Biochemist: A lysine on the target sits in a cradle of antibody aromatic rings and acidic side chains. It belongs to a cyclophilin TM1367-like domain-containing protein from Chloroflexota.

The target sequence is: MEGRKIRIEIEGLEFTIEINSTQLADLVWDKLPMEASINLWGDEIYFQTDIEFEPNDLKQVVGIGDVAFWPPGKALCLFFGQTPMSTRDEIRPASGVDVFGKLLVEPKLLKVVKPGQSINLAKVQDLS

The starting antibody Fv is: VH: EVQLQQSGVELVRAGSSVKMSCKASGYTSTLTVINWVKQRPGQGLEWIGYNFAGLGYSAYNEKFKGKTTLTVDKSSSTAYMQLRSLTSEDSAVYFCAREVYKDNVFIIEYWGQGTTLTVSS VL: DIQMTQIPSSLSASLGDRVSISCRASQDIYYDLNWYQQKPDGTIKLLIYFADTLQSGVPSRFSGSGSGTDYSLTISNLEQEDIATYFCQQDFYVHETFGGGTKLEIK

Predicted structure:
């Protein structure tokens, strides 16, 4: 229903994601702002965080535009297409992830990023 | 339904510049990703680049960087391609093509009719 | 850049025949392989996307298959209107690339 928005910047590329109201989403929100260096795995951007969370609902299949947490690497993941584990009909992470948000931009935009680029995440807040 | 109407035939002198247009119309007139493709006479298709409408971002085939500028005017649903420093190698038909998000993939679903460019020495 | 090798470059067949066109990518493109038809008047339309999904309004005699680096387009029961040049295209990587094309003629 109501979704908090996070502004993301990757070297001249700006867009937003919307996160849900789960405990994971709250933990992510409370850690903002964040800065990291991105990694790519097919059409997945991921980067390590210091978030400690034990998800109880891990998905083995995700959708284009999903934003998730990958527990083994304490990583945030943005999915924008096929990964090396994907099948014809399913986009698959390396292992189970906890989906907590979605891209509010056309996912194809993310195909232009390169590994090692800086990613910055910050709260989208009203003026006042 | 969706139509991409490209500007007409261009005959220009070598060394000059040209700016072509590609206007979206029909049921959905929103431009999101507009591709540009070159086809020389009797040859295949060569990707030039694409522009994300309204975001001011373009990705280019390295061969066309510096030669080409891709822009979009969202208010008129019109994409533009400018070619500069024209030579005879630029004589070709140039297509615009709109990508759409369909069935969880991006596809080039709609093609313009092409603009024929002839560069004279 | 991803190289797309399309074979054959030209093809001559009879009405009612079944033909296949091969498209090979220099590395995995994860099913993101599309097929286009260019009619003699120069107009281009999408036939098949994401390896094997038929575009709306395209006759069912067209089909696609493949995975990894190897893909094919099959046309069964060739009709006069199928005279065209056919192109494959990968759209997984930013630098999109097309196959060299296959010119189909009906003898």
């Amino acid at each position: 229903m109501e979704g908090r928005k996070i502004r993301i910047e990757i070297e001249g590329l700006e867009f937003t994601i919307e996160i849900n109201s789960t405990q994971l989403a709250d933990l992510v929100w409370d850690k903002l702002p964040m800065e990291a260096s991105i990694n790519l795995w097919g059409d997945e951007i991921y980067f390590q965080t210091d978030i400690e969370f034990e998800p109880n609902d891990l998905k083995q299949v995700v959708g284009i535009g999903d934003v998730a947490f990958w527990p083994p690497g304490k990583a945030l993941c943005l999915f924008f297409g096929q990964t090396p584990m994907s099948t014809r009909d399913e986009i698959r992470p390396a292992s189970g992830v906890d989906v907590f948000g979605k891209l509010l931009v056309e996912p194809k935009l993310l195909k232009v990023v390169k590994p090692g680029q800086s990613i910055n995440l910050a709260k989208v807040q009203d003026l006042s | 339904e969706v139509q991409l109407q490209q500007s007409g035939v261009e005959l220009v002198r070598a060394g000059s510049s040209v700016k072509m247009s590609c206007k979206a119309s029909g049921y959905t007139s929103t431009l999101t990703v507009i591709n540009w493709v070159k086809q020389r006479p009797g040859q295949g298709l060569e990707w030039i680049g694409y522009n994300f409408a309204g975001l001011g971002y373009s990705a280019y085939n390295e061969k066309f960087k510096g030669k080409t500028t891709l822009t979009v005017d969202k208010s008129s649903s019109t994409a533009y391609m400018q070619l500069r420093s024209l030579t005879s190698e630029d004589s070709a038909v140039y297509f615009c093509a709109r990508e759409v998000y369909k069935d969880n993939v991006f596809i080039i679903e709609y093609w313009g009719q092409g603009t024929t460019l002839t560069v004279s020495s | 850049d991803i190289q797309m090798t399309q074979i054959p470059s030209s093809l001559s067949a009879s009405l009612g025949d079944r033909v296949s066109i091969s498209c090979r990518a220099s590395q995995d493109i994860y099913y993101d392989l599309n097929w286009y038809q260019q009619k003699p008047d120069g107009t281009i339309k999408l036939l098949i996307y994401f390896a094997d999904t038929l575009q709306s309004g395209v006759p069912s005699r067209f089909s696609g298959s493949g995975s990894g680096t190897d893909y094919s387009l099959t046309i069964s029961n060739l009709e006069q209107e199928d005279i065209a040049t056919y192109f494959c295209q990968q759209d997984f990587y930013v630098h999109e690339t097309f196959g060299g094309g296959t010119k189909l003629e009906i003898k």

Numbering runs sequentially along each chain. How is that lysine held?

Structural biologist: These structures and outcomes are computed rather than measured, with binding changes reflecting how a predictive model rates each variant's interface. The lysine is K108, in a target helix. Heavy-chain V33, Y50, F52 and F106 lie against it, while heavy-chain E99 and light-chain D91 pair with its charge. The light chain also reaches the target loops bearing Q82 and R88. Each variant is compared with the incumbent, the best design so far.

Biochemist: Take light-chain F92W, in CDR-L3. The phenylalanine touches target G42, D43 and Q82, and its backbone hydrogen-bonds to K111. What happens?

Structural biologist: A large predicted loss. The complex has no reliable modelled arrangement, so the new contacts are unknown. The bigger ring may fit poorly between those loops.

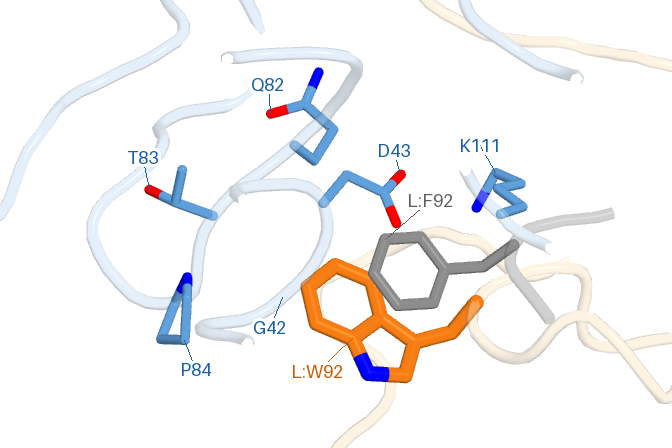
Light-chain F92W beside target G42, D43, Q82, T83, P84 and K111, with the old side chain gray, the new one orange and target residues blue. Here and below, any dashes link polar atoms that lie close in one sampled model; a bond that most other predictions lack is treated as absent in the text.

Biochemist: What about light-chain Y31M, in CDR-L1, where the tyrosine rests against target T87 and R88?

Structural biologist: It is predicted to be very harmful, and again the antibody cannot be placed with confidence. A flat ring can lie along an arginine side chain, and flexible methionine may be a poor substitute.

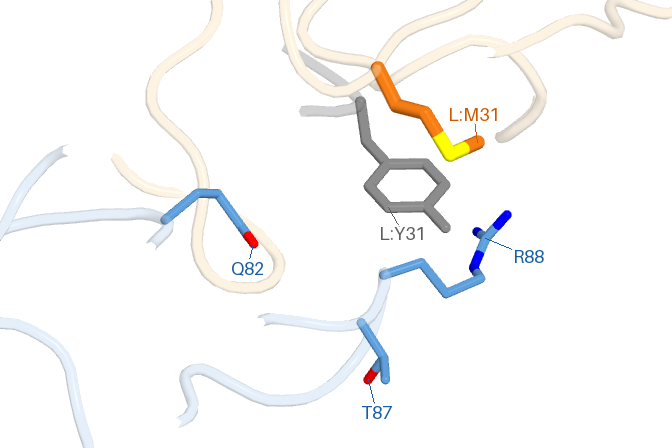
Light-chain Y31M with target Q82, T87 and R88.

Biochemist: Heavy-chain L55, in CDR-H2, leans on target L109. How does L55T fare?

Structural biologist: That is a predicted gain, and it becomes the incumbent. Threonine only grazes L109, so added contact is not the explanation. A smaller, more polar residue may suit this edge of the interface.

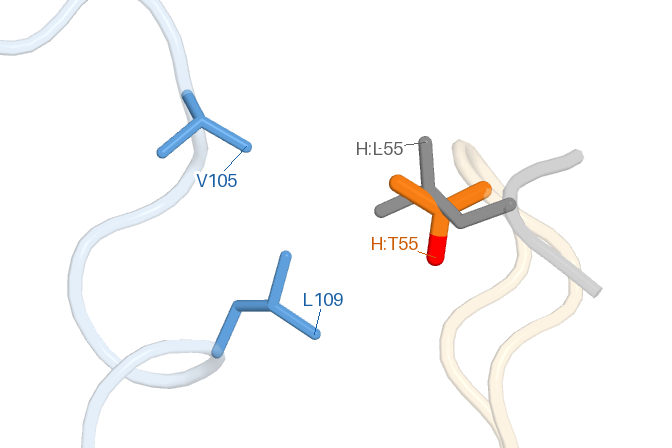
Heavy-chain L55T with target V105 and L109.

Biochemist: In the same loop, heavy-chain F52 now touches target E106, K108 and L109. And F52I?

Structural biologist: The swap is predicted to be deleterious. Isoleucine keeps the same neighbors, and heavy-chain F106 picks up target P107, so the contacts alone don't account for it. A broad ring probably covers the lysine's hydrocarbon stem better than a branched side chain does.

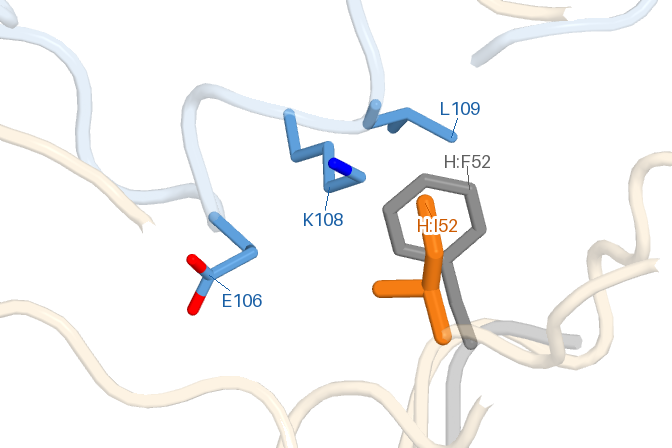
Heavy-chain F52I with target E106, K108 and L109.

Biochemist: In the incumbent, light-chain Y31 lies against target R88. What does Y31Q do?

Structural biologist: It brings a large predicted loss, with no dependable structure to inspect. Glutamine offers hydrogen bonds but, like methionine, lacks a ring, which suggests that the aromatic face matters here.

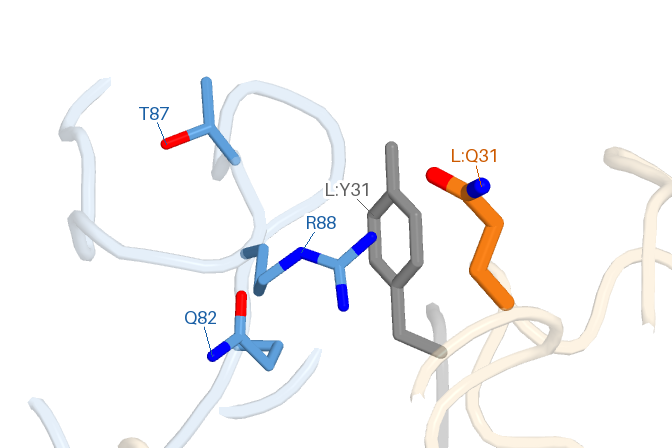
Light-chain Y31Q with target Q82, T87 and R88.

Biochemist: Heavy-chain Y101, in CDR-H3, just brushes target I64. What about Y101L?

Structural biologist: It is predicted to be helpful, so the incumbent now carries heavy-chain L55T/Y101L. Leucine settles against I64, as do heavy-chain N104 and F106, and N104 also hydrogen-bonds to the I64 backbone. F106 gives up target E106. The compact, greasy side chain seems to let the whole loop close around the isoleucine.

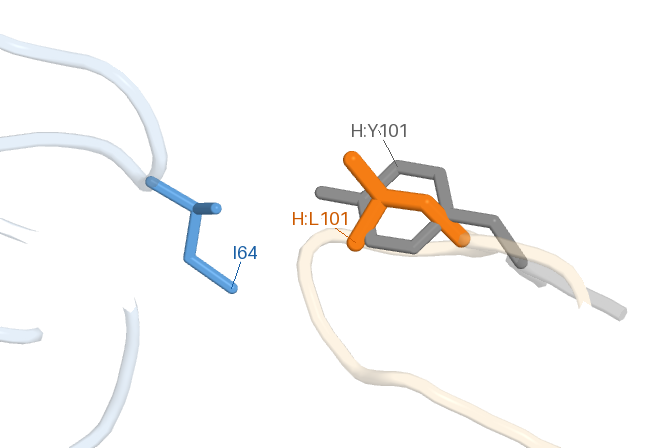
Heavy-chain Y101L with target I64.

Biochemist: Light-chain F50, in CDR-L2, contacts target Q82 and R88, with a hydrogen bond from its backbone to R88. How does F50W compare?

Structural biologist: It comes out as a predicted loss. Tryptophan keeps those interactions and adds a hydrogen bond to the R88 backbone. Elsewhere, heavy-chain F106 regains target E106, but heavy-chain V33 leaves K108. The extra bulk may shift the antibody enough to outweigh the new bond.

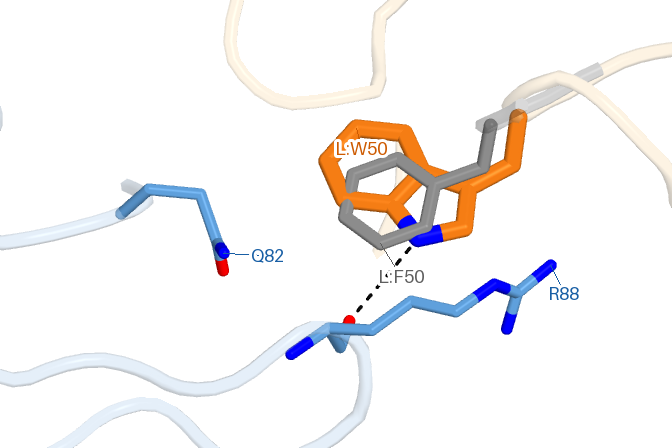
Light-chain F50W with target Q82 and R88.

Biochemist: Nearby, light-chain T53 hydrogen-bonds to target R88. What follows from T53D?

Structural biologist: The swap is predicted to be neutral, and the incumbent stays. A salt bridge replaces the hydrogen bond. Light-chain D52 already pairs with that arginine, so another acid may add little once the cost of shedding water is paid.

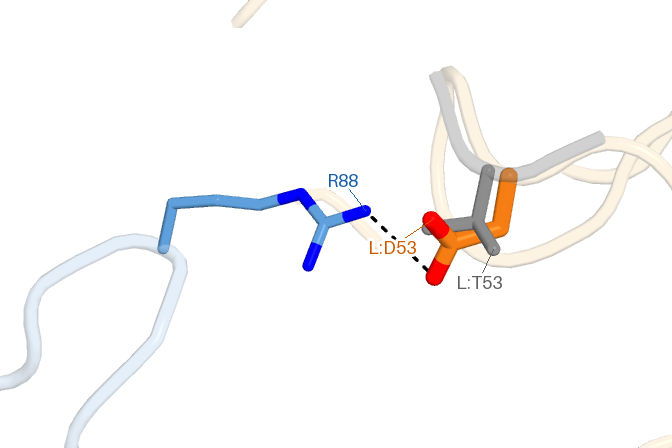
Light-chain T53D with target R88.

Biochemist: Heavy-chain Y57, in CDR-H2, now covers target L13, L109 and V112. What does Y57F do?

Structural biologist: It is predicted to be harmless, without improving on the incumbent. Phenylalanine covers the same hydrophobic patch, so the hydroxyl looks dispensable. Light-chain E96 gains a salt bridge to K108, while heavy-chain L101 loses its contact with I64 and N104 its hydrogen bond there. Those shifts may cancel.

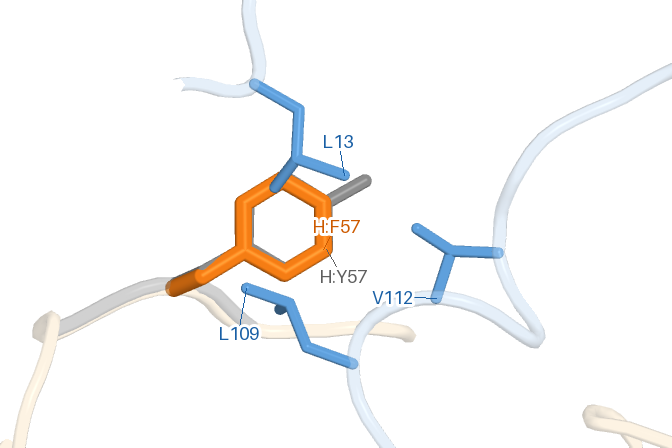
Heavy-chain Y57F with target L13, L109 and V112.

Biochemist: And heavy-chain Y57V, replacing that same tyrosine over L13, L109 and V112?

Structural biologist: Also predicted to be neutral, so we keep tyrosine. Valine reaches only L109, and the light-chain E96 bridge to K108 appears again. Full coverage of the patch seems optional, unless that bridge is compensating.

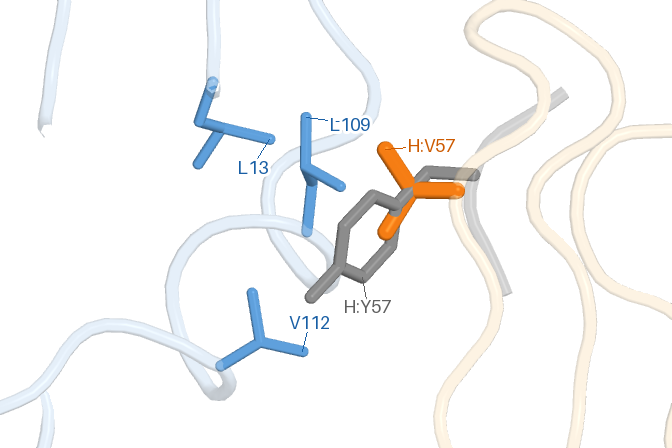
Heavy-chain Y57V with target L13, L109 and V112.

Biochemist: Light-chain Y30, in CDR-L1, sits against target Q82. How does Y30S turn out?

Structural biologist: As a large predicted loss. Serine hydrogen-bonds to Q82 through both its side chain and its backbone, and the light-chain E96 bridge forms. However, heavy-chain V33 loses K108 and light-chain F92 loses D43. Polar bonds apparently cannot replace the ring, which may also brace its neighbors.

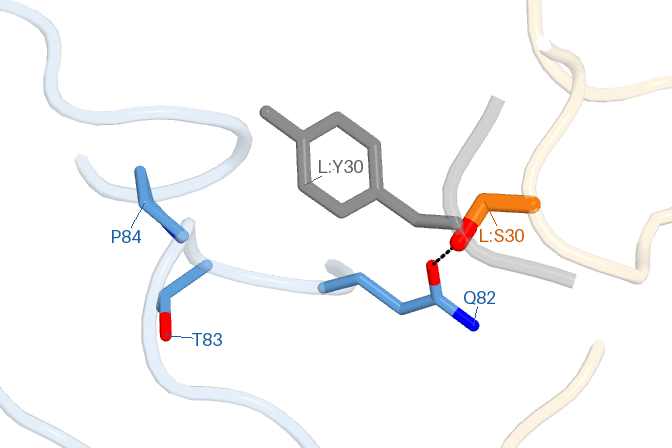
Light-chain Y30S with target Q82, T83 and P84.

Biochemist: Light-chain F92 now touches target D43 and keeps its backbone bond to K111. What does F92W do in this background?

Structural biologist: It is again predicted to be strongly deleterious, though this time there is a structure to read. Tryptophan keeps the K111 bond but trades D43 for G42, Q82, T83 and P84. Backbone hydrogen bonds form from heavy-chain N104 to Q82 and from light-chain D91 to K111, along with the E96 bridge. Meanwhile, light-chain Y30 loses Q82, and I64 loses both heavy-chain F106 and its hydrogen bond with N104. The large ring seems to make its contacts by displacing more useful ones.

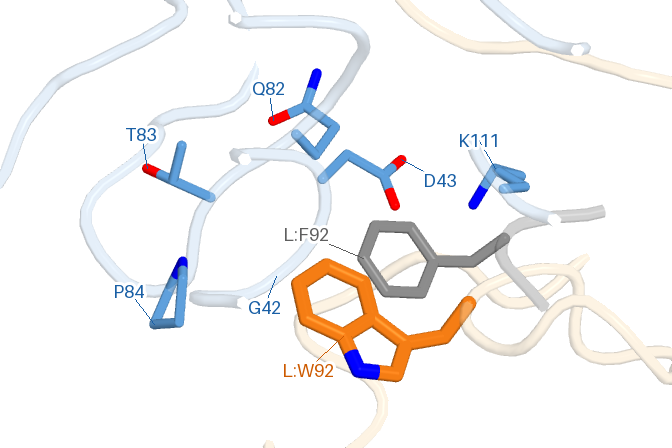
Light-chain F92W with target G42, D43, Q82, T83, P84 and K111.

Biochemist: What about light-chain F92N, at that same spot by D43 and K111?

Structural biologist: That is predicted to be very harmful too, and the placement is too uncertain to describe. Small, polar asparagine presumably cannot fill the space the phenyl ring occupies.

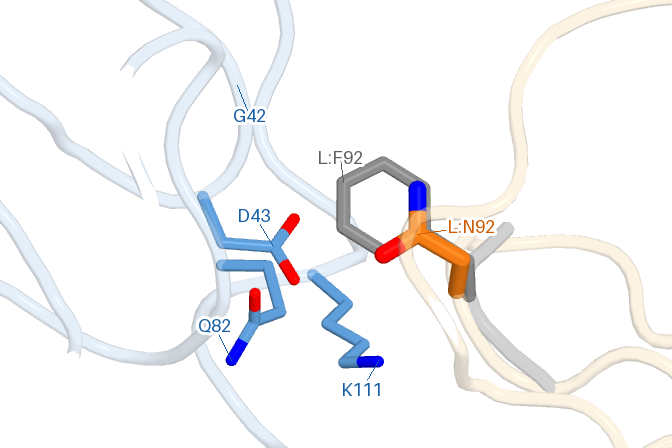
Light-chain F92N with target G42, D43, Q82 and K111.

Biochemist: Back at the tyrosine against target Q82, what does light-chain Y30Q give?

Structural biologist: Another large predicted loss. Glutamine merely skims Q82, T83 and P84. The light-chain E96 bridge appears, but light-chain F92 loses D43 and heavy-chain N104 loses its bond to I64. As with serine, removing the ring seems to loosen contacts beyond its own.

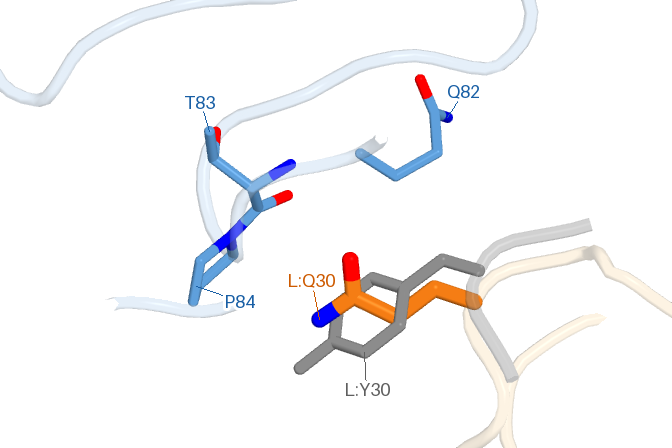
Light-chain Y30Q with target Q82, T83 and P84.

Biochemist: And light-chain F92L, putting an aliphatic side chain where the ring meets target D43?

Structural biologist: The predicted loss is large. The backbone bond to K111 survives and the light-chain E96 bridge forms, but leucine misses D43. Light-chain Y30 also leaves Q82, and heavy-chain V33 leaves K108. Taken with tryptophan and asparagine, this suggests that the site needs phenylalanine's particular size and shape. Positions 30 and 92 may support each other, since swaps at either can disturb the other's contact.

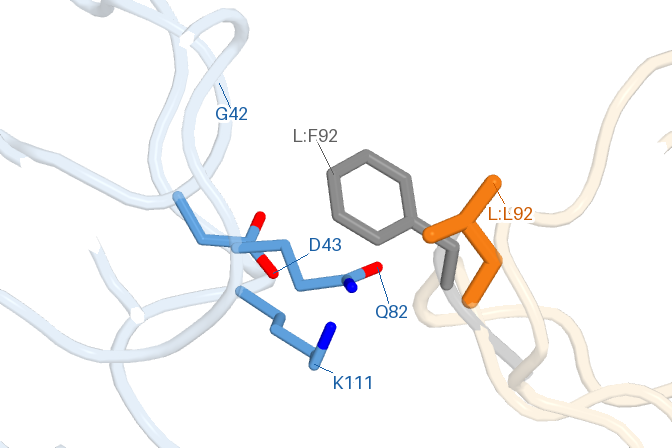
Light-chain F92L with target G42, D43, Q82 and K111.

Biochemist: How does heavy-chain Y57W behave, where the tyrosine spans target L13, L109 and V112?

Structural biologist: It is predicted to be harmful. Tryptophan touches the same residues, while heavy-chain L101 loses I64. That contact also disappears with the neutral phenylalanine swap, so it is not a full explanation. This position may tolerate less bulk more readily than more.

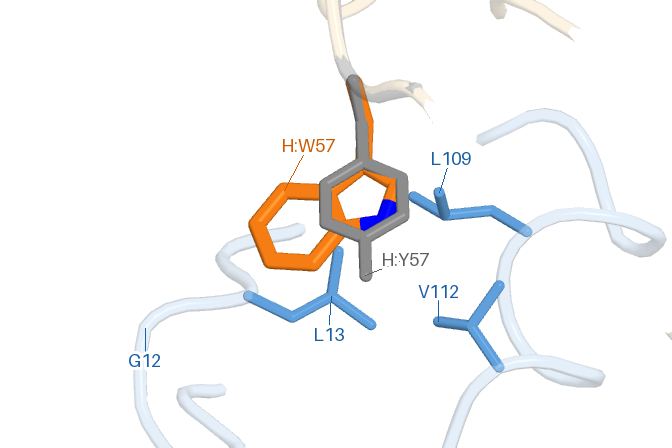
Heavy-chain Y57W with target G12, L13, L109 and V112.

Biochemist: What about light-chain Y31W, replacing the tyrosine against target R88?

Structural biologist: It is predicted to be beneficial and becomes the incumbent. Tryptophan keeps R88 and extends across S86 and T87. A wider aromatic face probably suits this stretch of loop, consistent with the heavy predicted losses for methionine and glutamine.

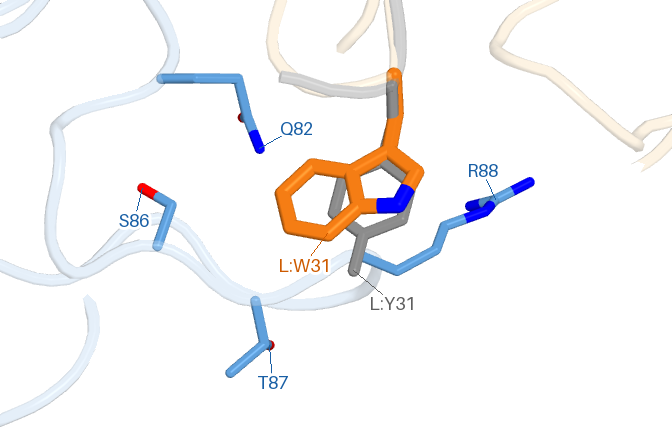
Light-chain Y31W with target Q82, S86, T87 and R88.

Biochemist: Which design comes out best overall?

Structural biologist: The one combining heavy-chain L55T/Y101L with light-chain Y31W. It shows a large predicted gain over the start, and its interface is modelled with confidence.

Its sequence is: VH: EVQLQQSGVELVRAGSSVKMSCKASGYTSTLTVINWVKQRPGQGLEWIGYNFAGTGYSAYNEKFKGKTTLTVDKSSSTAYMQLRSLTSEDSAVYFCAREVLKDNVFIIEYWGQGTTLTVSS VL: DIQMTQIPSSLSASLGDRVSISCRASQDIYWDLNWYQQKPDGTIKLLIYFADTLQSGVPSRFSGSGSGTDYSLTISNLEQEDIATYFCQQDFYVHETFGGGTKLEIK

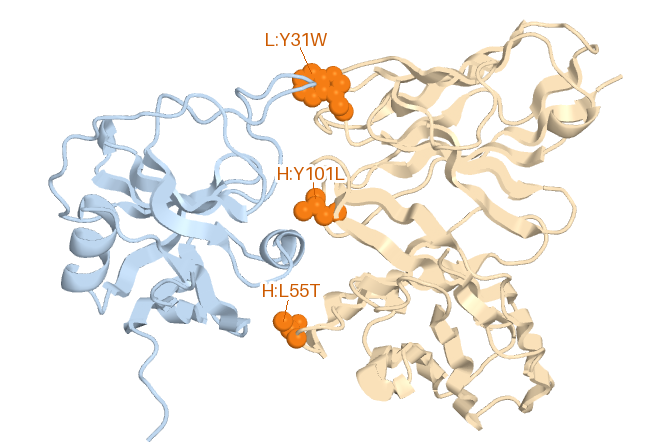
The whole final complex, with the target pale blue, the antibody pale orange and side chains that differ from the start as orange spheres.

Biochemist: So what does this target want from a binder?

Structural biologist: The predictions favor enclosing target K108 with rings and acids: heavy-chain Y50, F52, F106 and E99, plus light-chain D91. Of those, only F52 is probed by a swap, and its ring is preferred to isoleucine. At target I64, they favor a compact hydrophobic residue, leucine, at heavy-chain 101, supported by N104 and F106.

Around target D43, Q82 and S86 to R88, they favor light-chain aromatics of specific sizes: tyrosine at 30, tryptophan at 31, and phenylalanine at 50 and 92. Light-chain D52 and T53 supply polar partners for R88, with aspartate at 53 offering no advantage. Near target L109 there is more freedom, with threonine preferred to leucine at heavy-chain 55, and tyrosine, phenylalanine or valine all serving at 57.

The predictions argue against removing the rings at light-chain 30, 31 and 92, and against tryptophan at light-chain 50 and 92 or heavy-chain 57. They also caution against judging a swap by a new hydrogen bond or salt bridge, because here those often accompany a predicted loss when the surrounding fit is disturbed.